Designing a minibinder against a PilT domain protein

A lone tryptophan sits in the binding site of this target, a PilT domain protein from Pseudomonadota, alongside glutamate-bearing helices and a proline-rich loop. The binder has 63 residues in two helices joined by a loop. All structures and outcomes here are computed, and none is an experimental finding.

Target sequence: MERMMRLLLDTCIVYDWLMGRIEPLWLIEKIQQEGAFVSAVSIWEMAIKNGLGKLPLPTPAFAEEIQAQGFQWLNMTPFHAQAIQQLAPHHKDPFDRLLIAQALCESLRIVTYDKTFQIYTEDVLFIEK

Starting binder: NEEEKKIIREIARVIIIEAQKILRIIGELYNSGIVDEESELYKELMREHRELMREARELLKQL

Modelled complex:
Amino acid sequence: MERMMRLLLDTCIVYDWLMGRIEPLWLIEKIQQEGAFVSAVSIWEMAIKNGLGKLPLPTPAFAEEIQAQGFQWLNMTPFHAQAIQQLAPHHKDPFDRLLIAQALCESLRIVTYDKTFQIYTEDVLFIEK
Amino acid sequence: NEEEKKIIREIARVIIIEAQKILRIIGELYNSGIVDEESELYKELMREHRELMREARELLKQL
Repeated sequence: MERMMRLLLDTCIVYDWLMGRIEPLWLIEKIQQEGAFVSAVSIWEMAIKNGLGKLPLPTPAFAEEIQAQGFQWLNMTPFHAQAIQQLAPHHKDPFDRLLIAQALCESLRIVTYDKTFQIYTEDVLFIEK
Repeated sequence: NEEEKKIIREIARVIIIEAQKILRIIGELYNSGIVDEESELYKELMREHRELMREARELLKQL
């Protein structure tokens, strides 16, 4: 049996997926073959930014579109929330900190454009933008 | 069946490229105010995008 670590998509990756802006085809192929988690935290972040006029979305029903594409939801638990206390204060964005905590708790590899996630975990699939 | 696998991957890539283009078109039309989620054109494009991505996924699972 091949051992495979499941993927968790960072918010910017989820956004680019919805907008058709994922540039490397190999990433799309990997996600289609292996599946990936999308956290409710990313949906919350995108909804806030859209409400502030900072993030155009292709539909107000974007969570429904993500679900229709077969992504798995990652629920937030009290233990995910508590785990942010273990993170050194290098990164201040509360959404990113929670995603990192979730990935550590659930042994997931984070797909991201942001190298600073590597400060917290080895399990990062870094995507050059 | 190595040659067959190469052909399947090439087909999936073509489908993915087309699906990506459809998403970009949807985004432009929606954010320009030309369509909304009730427009028949919007619904048709979203459905076509989903169908293409499903087809690509089914092909890639054969590898």

Each candidate changes binder residues in the incumbent, the best design so far.

1. R13K and Y42F replace a first-helix arginine salt-bridged to target E29 and a second-helix tyrosine hydrogen-bonded to the backbone of target P58. When they are applied, predicted binding weakens, so the starting design stays. K13 rests against target L25 and E29, and F42 against T59. Both polar links are gone, and either loss could be responsible.

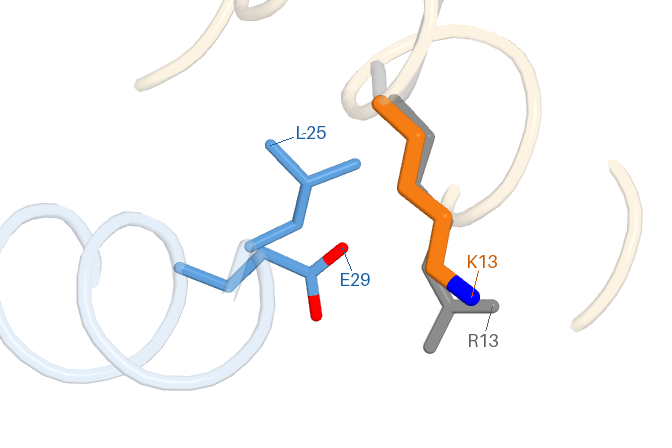
R13K beside target L25 and E29, with the old side chain gray, the new one orange and target residues blue. In every panel, a dashed line is a polar contact in that particular model; the text follows the consensus of the predictions, so the two can differ.

2. G27A and M53W change a first-helix glycine grazing target P58 and a second-helix methionine touching target W17 and Q32. The pair seems to help in the model and joins the incumbent. A27 meets target M19 and P58, while W53 spans W17, I28 and Q69. Both larger side chains probably bury more nonpolar surface.

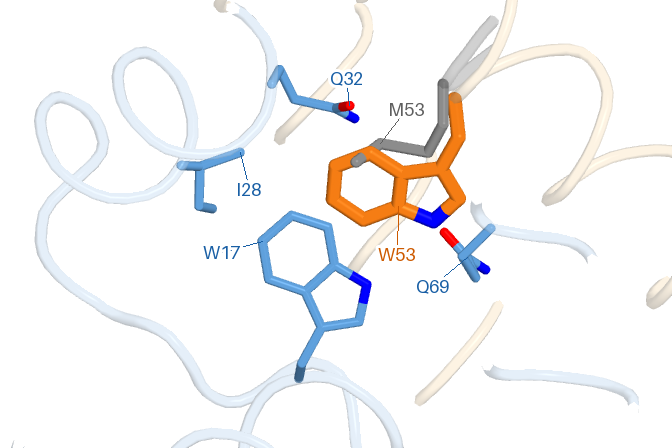
M53W with target W17, I28, Q32 and Q69.

3. L23Q replaces a first-helix leucine lying against target G20. Once it is in the sequence, predicted affinity is higher, and the change is kept. Q23 still touches G20 and adds hydrogen bonds to the target backbone at W17 and L18. Its amide likely satisfies polar groups that leucine cannot.

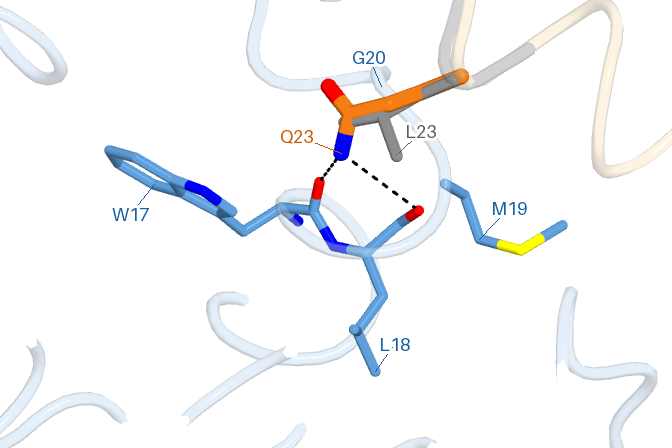
L23Q with target W17, L18, M19 and G20.

4. R24M and E37D alter a first-helix arginine hydrogen-bonded to the backbone of target G20 and a loop glutamate resting on target P60. Should they be adopted, a weaker hold is expected, so the incumbent stands. M24 only brushes target M19 and G20, and the shorter D37 hardly reaches P60. Either retreat could matter.

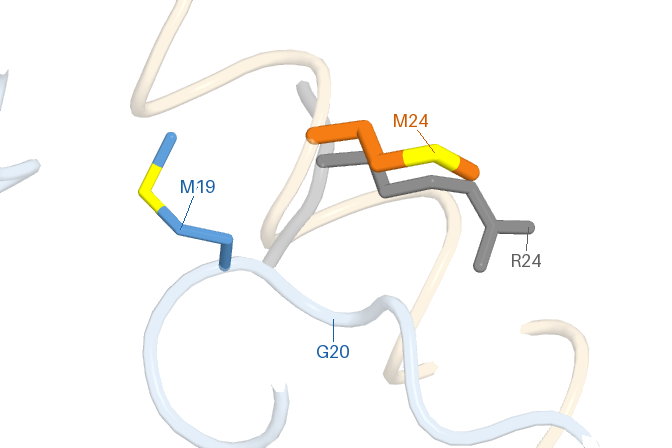
R24M with target M19 and G20.

5. H49S removes a second-helix histidine hydrogen-bonded to target E65. If the binder is changed this way, it is predicted to bind about as strongly, and the incumbent stays. S49 makes no lasting contact, suggesting that the bond is dispensable or offset by gains elsewhere.

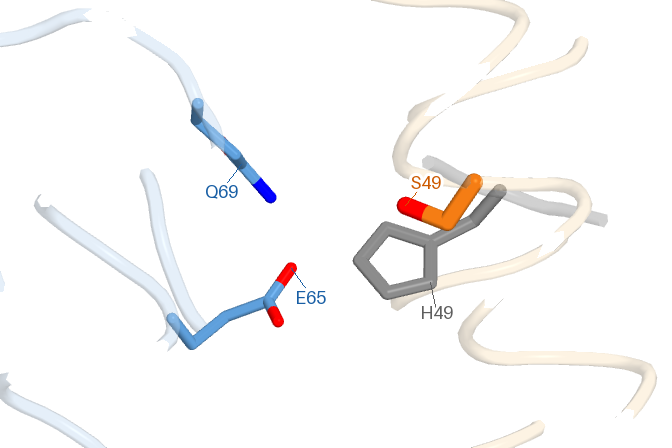
H49S with target E65 and Q69.

6. R24M, now alone, replaces the arginine bonded to target G20. The short version: likely worse predicted binding, so it is dropped. Methionine's side chain cannot donate that hydrogen bond, a plausible cause. Binder R13 also loses its salt bridge to target E29, so the effect may spread along the helix.

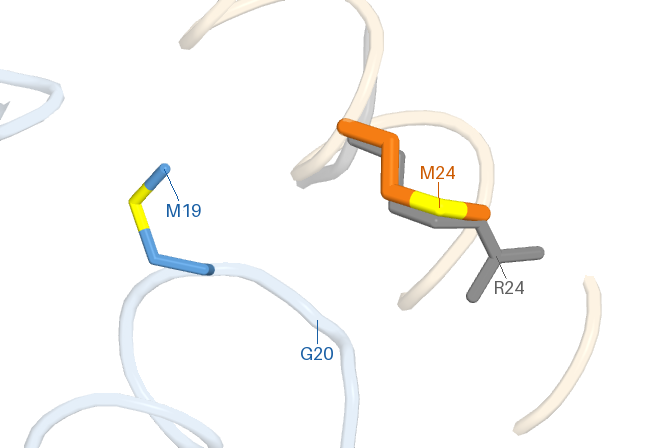
R24M beside target M19 and G20.

7. R24V and A27L change that same arginine and the alanine touching target M19. When they are applied, modelled binding weakens sharply, and neither is kept. The binder cannot be placed reliably, so its contacts are unknown. Valine lacks arginine's donor groups and leucine may crowd a tight spot, but both explanations are conjecture.

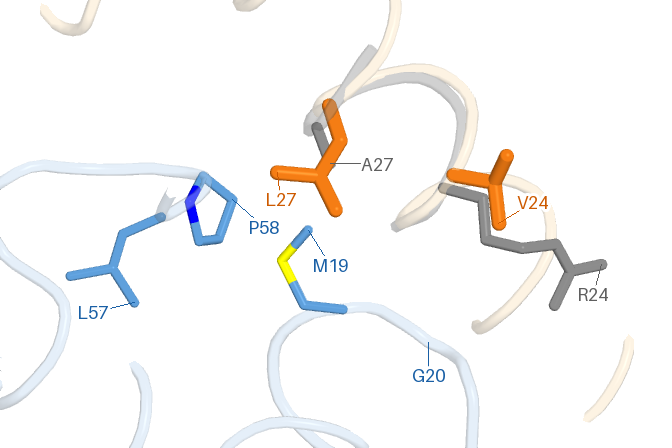
A27L and R24V, laid onto the earlier design's pose, with target M19, G20, L57 and P58.

8. Y30F removes the hydroxyl from a first-helix tyrosine lying across target P58, T59 and P60. The change seems to do little to predicted binding, and tyrosine stays. F30 covers the same residues, so the ring probably does the work, as is common against prolines.

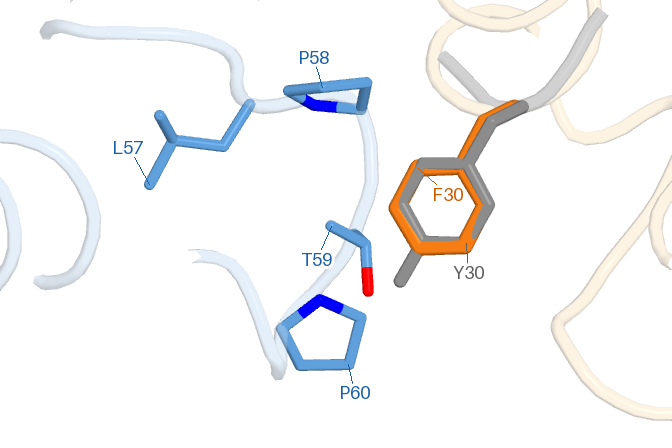
Y30F with target L57, P58, T59 and P60.

9. Q20Y and W53L replace a first-helix glutamine bonded to the target backbone at R21 and I22, and the tryptophan touching target W17, I28, Q32 and Q69. Once both are in, computed affinity is far lower, and they are discarded. Y20 keeps those bonds and adds one to target D16, whereas L53 loses W17 and I28. That points toward the missing indole, though neither change is tested alone.

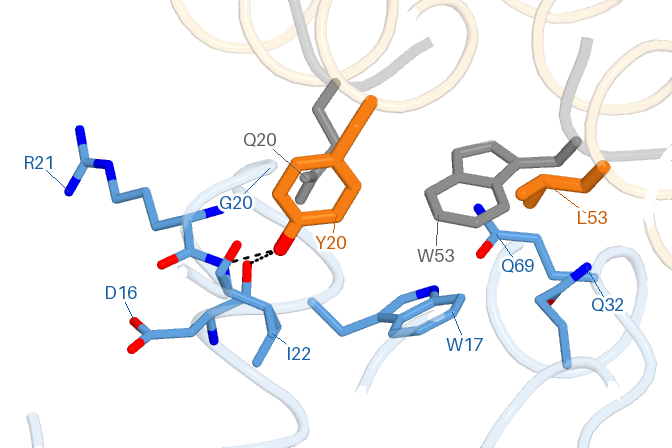
Q20Y and W53L with target D16, W17, G20, R21, I22, Q32 and Q69.

10. E37L replaces the loop glutamate resting on target P60. The short version: likely no change in predicted binding, and the incumbent remains. Leucine also touches P60, suggesting that this contact needs no charge.

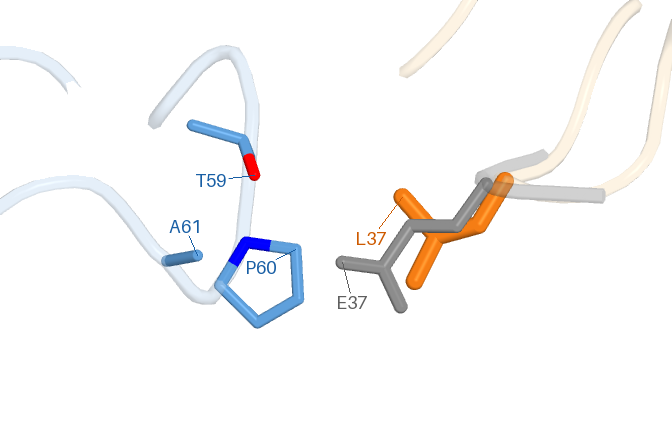
E37L with target T59, P60 and A61.

11. N31I changes a first-helix asparagine that touches target P56 and bonds to the L57 backbone, while R57K changes a second-helix arginine contacting target Q32 and Q69. If the binder takes both, it is predicted to bind more strongly, making this the incumbent. I31 nestles against target M19, P56 and L57, and K57 keeps only Q32. The added nonpolar packing plausibly outweighs the lost hydrogen bonds, but the credit cannot be divided.

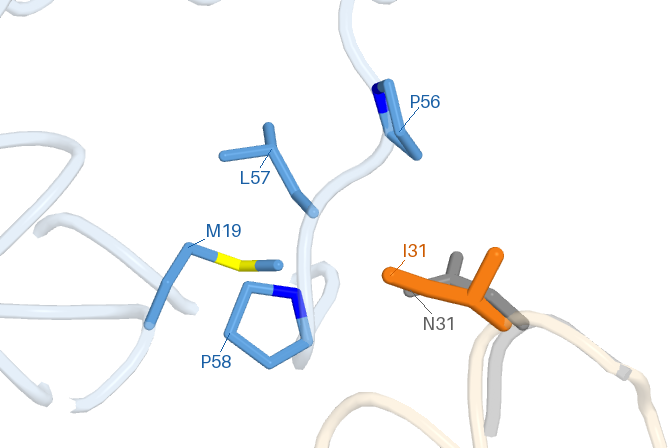
N31I with target M19, P56, L57 and P58.

12. R13I and W53Q replace the arginine paired with target E29 and the tryptophan over target W17 and I28. Should they be adopted, a far weaker hold is expected, so both are rejected. I13 touches E29 without a salt bridge, and Q53 retains only target Q69. Binder Q20 and Y42 also lose their bonds to the target backbone, suggesting that the whole binder shifts.

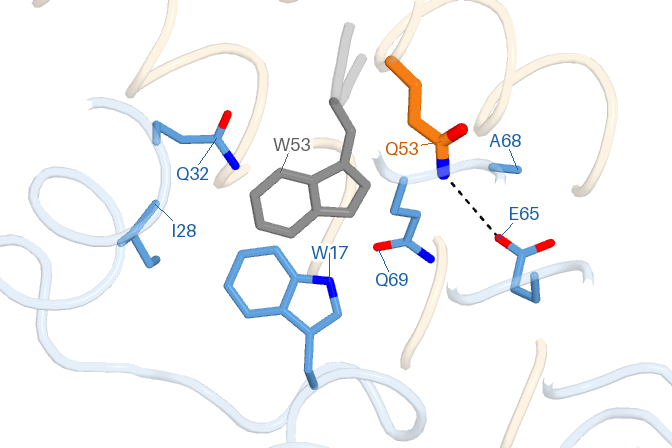
W53Q with target W17, I28, Q32, E65, A68 and Q69.

13. I26T and M46L, one on each helix, alter residues that only skim target P58 and E65, respectively. When they are applied, predicted binding weakens, and the incumbent holds. T26 has no consistent partner, and L46 still skims E65. These marginal contacts do not explain the result.

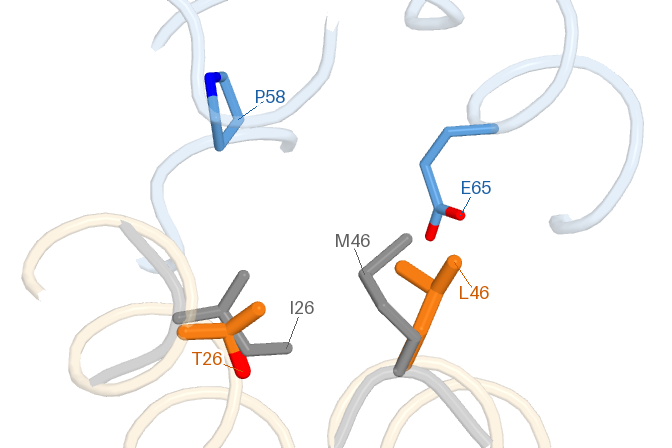
M46L and I26T with target P58 and E65.

14. Y30L and I31W replace the ring across target P58, T59 and P60 and the isoleucine against target M19, P56 and L57. The pair seems to hurt badly in the model and is dropped. No dependable bound structure emerges. Perhaps leucine covers the prolines poorly, or tryptophan is too bulky next door.

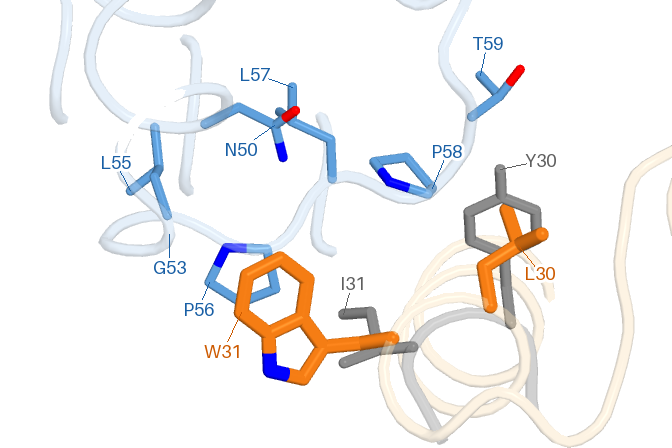
Y30L and I31W with target N50, G53, L55, P56, L57, P58 and T59.

15. M46L and H49A change the methionine grazing target E65 and the histidine bonded to it. Once they are in, predicted affinity is about unchanged, so the incumbent stays. L46 remains marginal and A49 has no stable contact. The histidine again looks dispensable, and I26T becomes the likelier culprit in candidate 13.

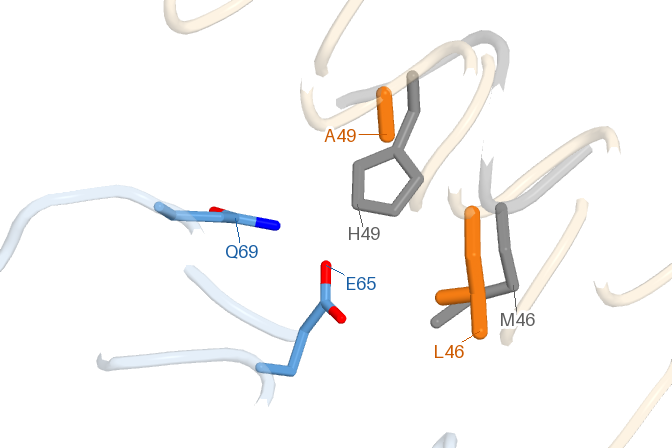
H49A and M46L with target E65 and Q69.

16. Q23E and R50L replace the glutamine bonded to the backbone of target W17 and a second-helix arginine salt-bridged to target E65. The short version: likely worse predicted binding, and neither is kept. E23 bonds to target Q69 instead but sits near the negative E65, while L50 touches target A68 and Q69. Charge repulsion and the lost salt bridge may both contribute.

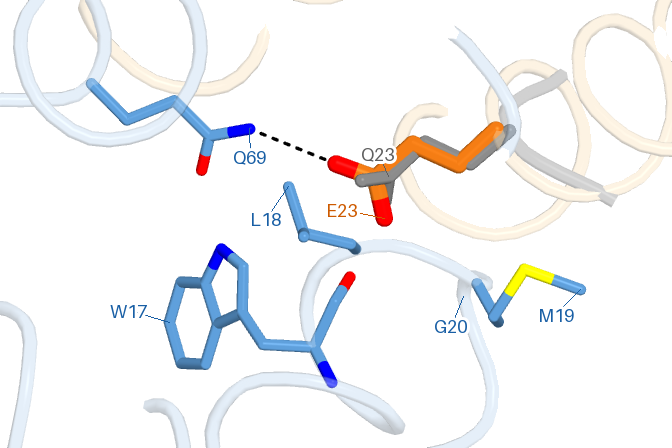
Q23E with target W17, L18, M19, G20 and Q69.

17. Y30Q and Y42L replace the tyrosine covering the target's proline-rich loop and the one hydrogen-bonded to its P58 and T59. If the binder takes both, it is predicted to bind far less strongly, so the incumbent stands. Q30 touches only P58, L42 has no steady partner, and binder H49 and R50 lose their links to target E65. The rings probably help seat this end of the binder.

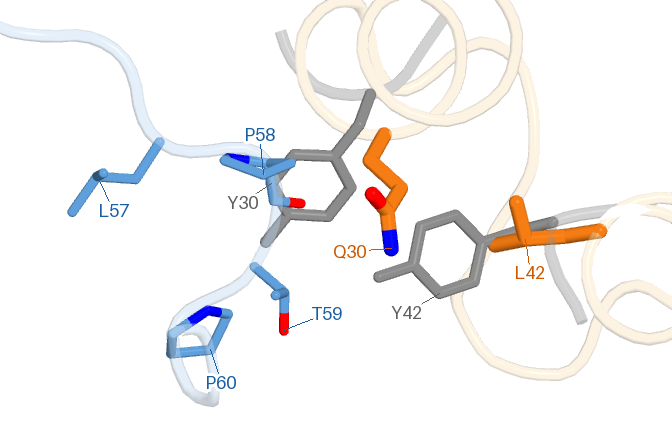
Y30Q and Y42L with target L57, P58, T59 and P60.

The best design is candidate 11, which carries L23Q, G27A, N31I, M53W and R57K. It is predicted to bind far better than the start, with a confidently modelled interface.

Final sequence: NEEEKKIIREIARVIIIEAQKIQRIIAELYISGIVDEESELYKELMREHRELWREAKELLKQL

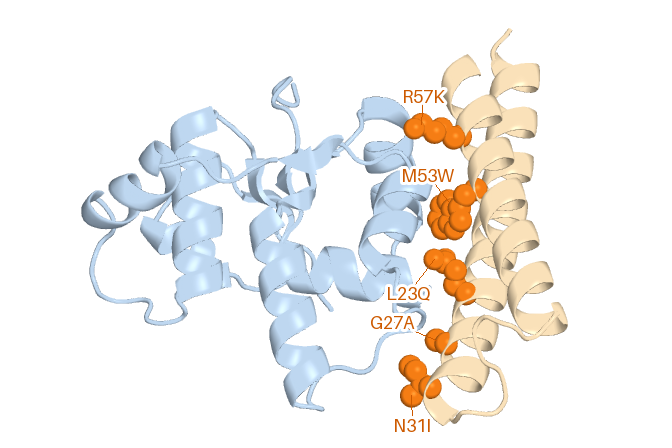
The final complex, with the target pale blue, the binder pale orange and side chains that differ from the start as orange spheres.

For this target, the predictions favor a large aromatic at binder position 53, over target W17 and I28. Near target M19 they favor a small side chain at 27 and a branched nonpolar one at 31, while the proline-rich loop suits an aromatic at 30 and tyrosine at 42. Most of these preferences are inferred from paired changes.

They also favor hydrogen-bond donors at binder positions 20, 23 and 24, facing the target backbone from W17 to I22, and arginines at 9, 13 and 50, facing target E29 and E65. Binder positions 37, 46 and 49 look more forgiving. The changes to avoid appear to be shrinking binder W53, stripping the rings at 30 and 42, overfilling 27 or 31, losing the donor at 24, and placing negative charge near target E65.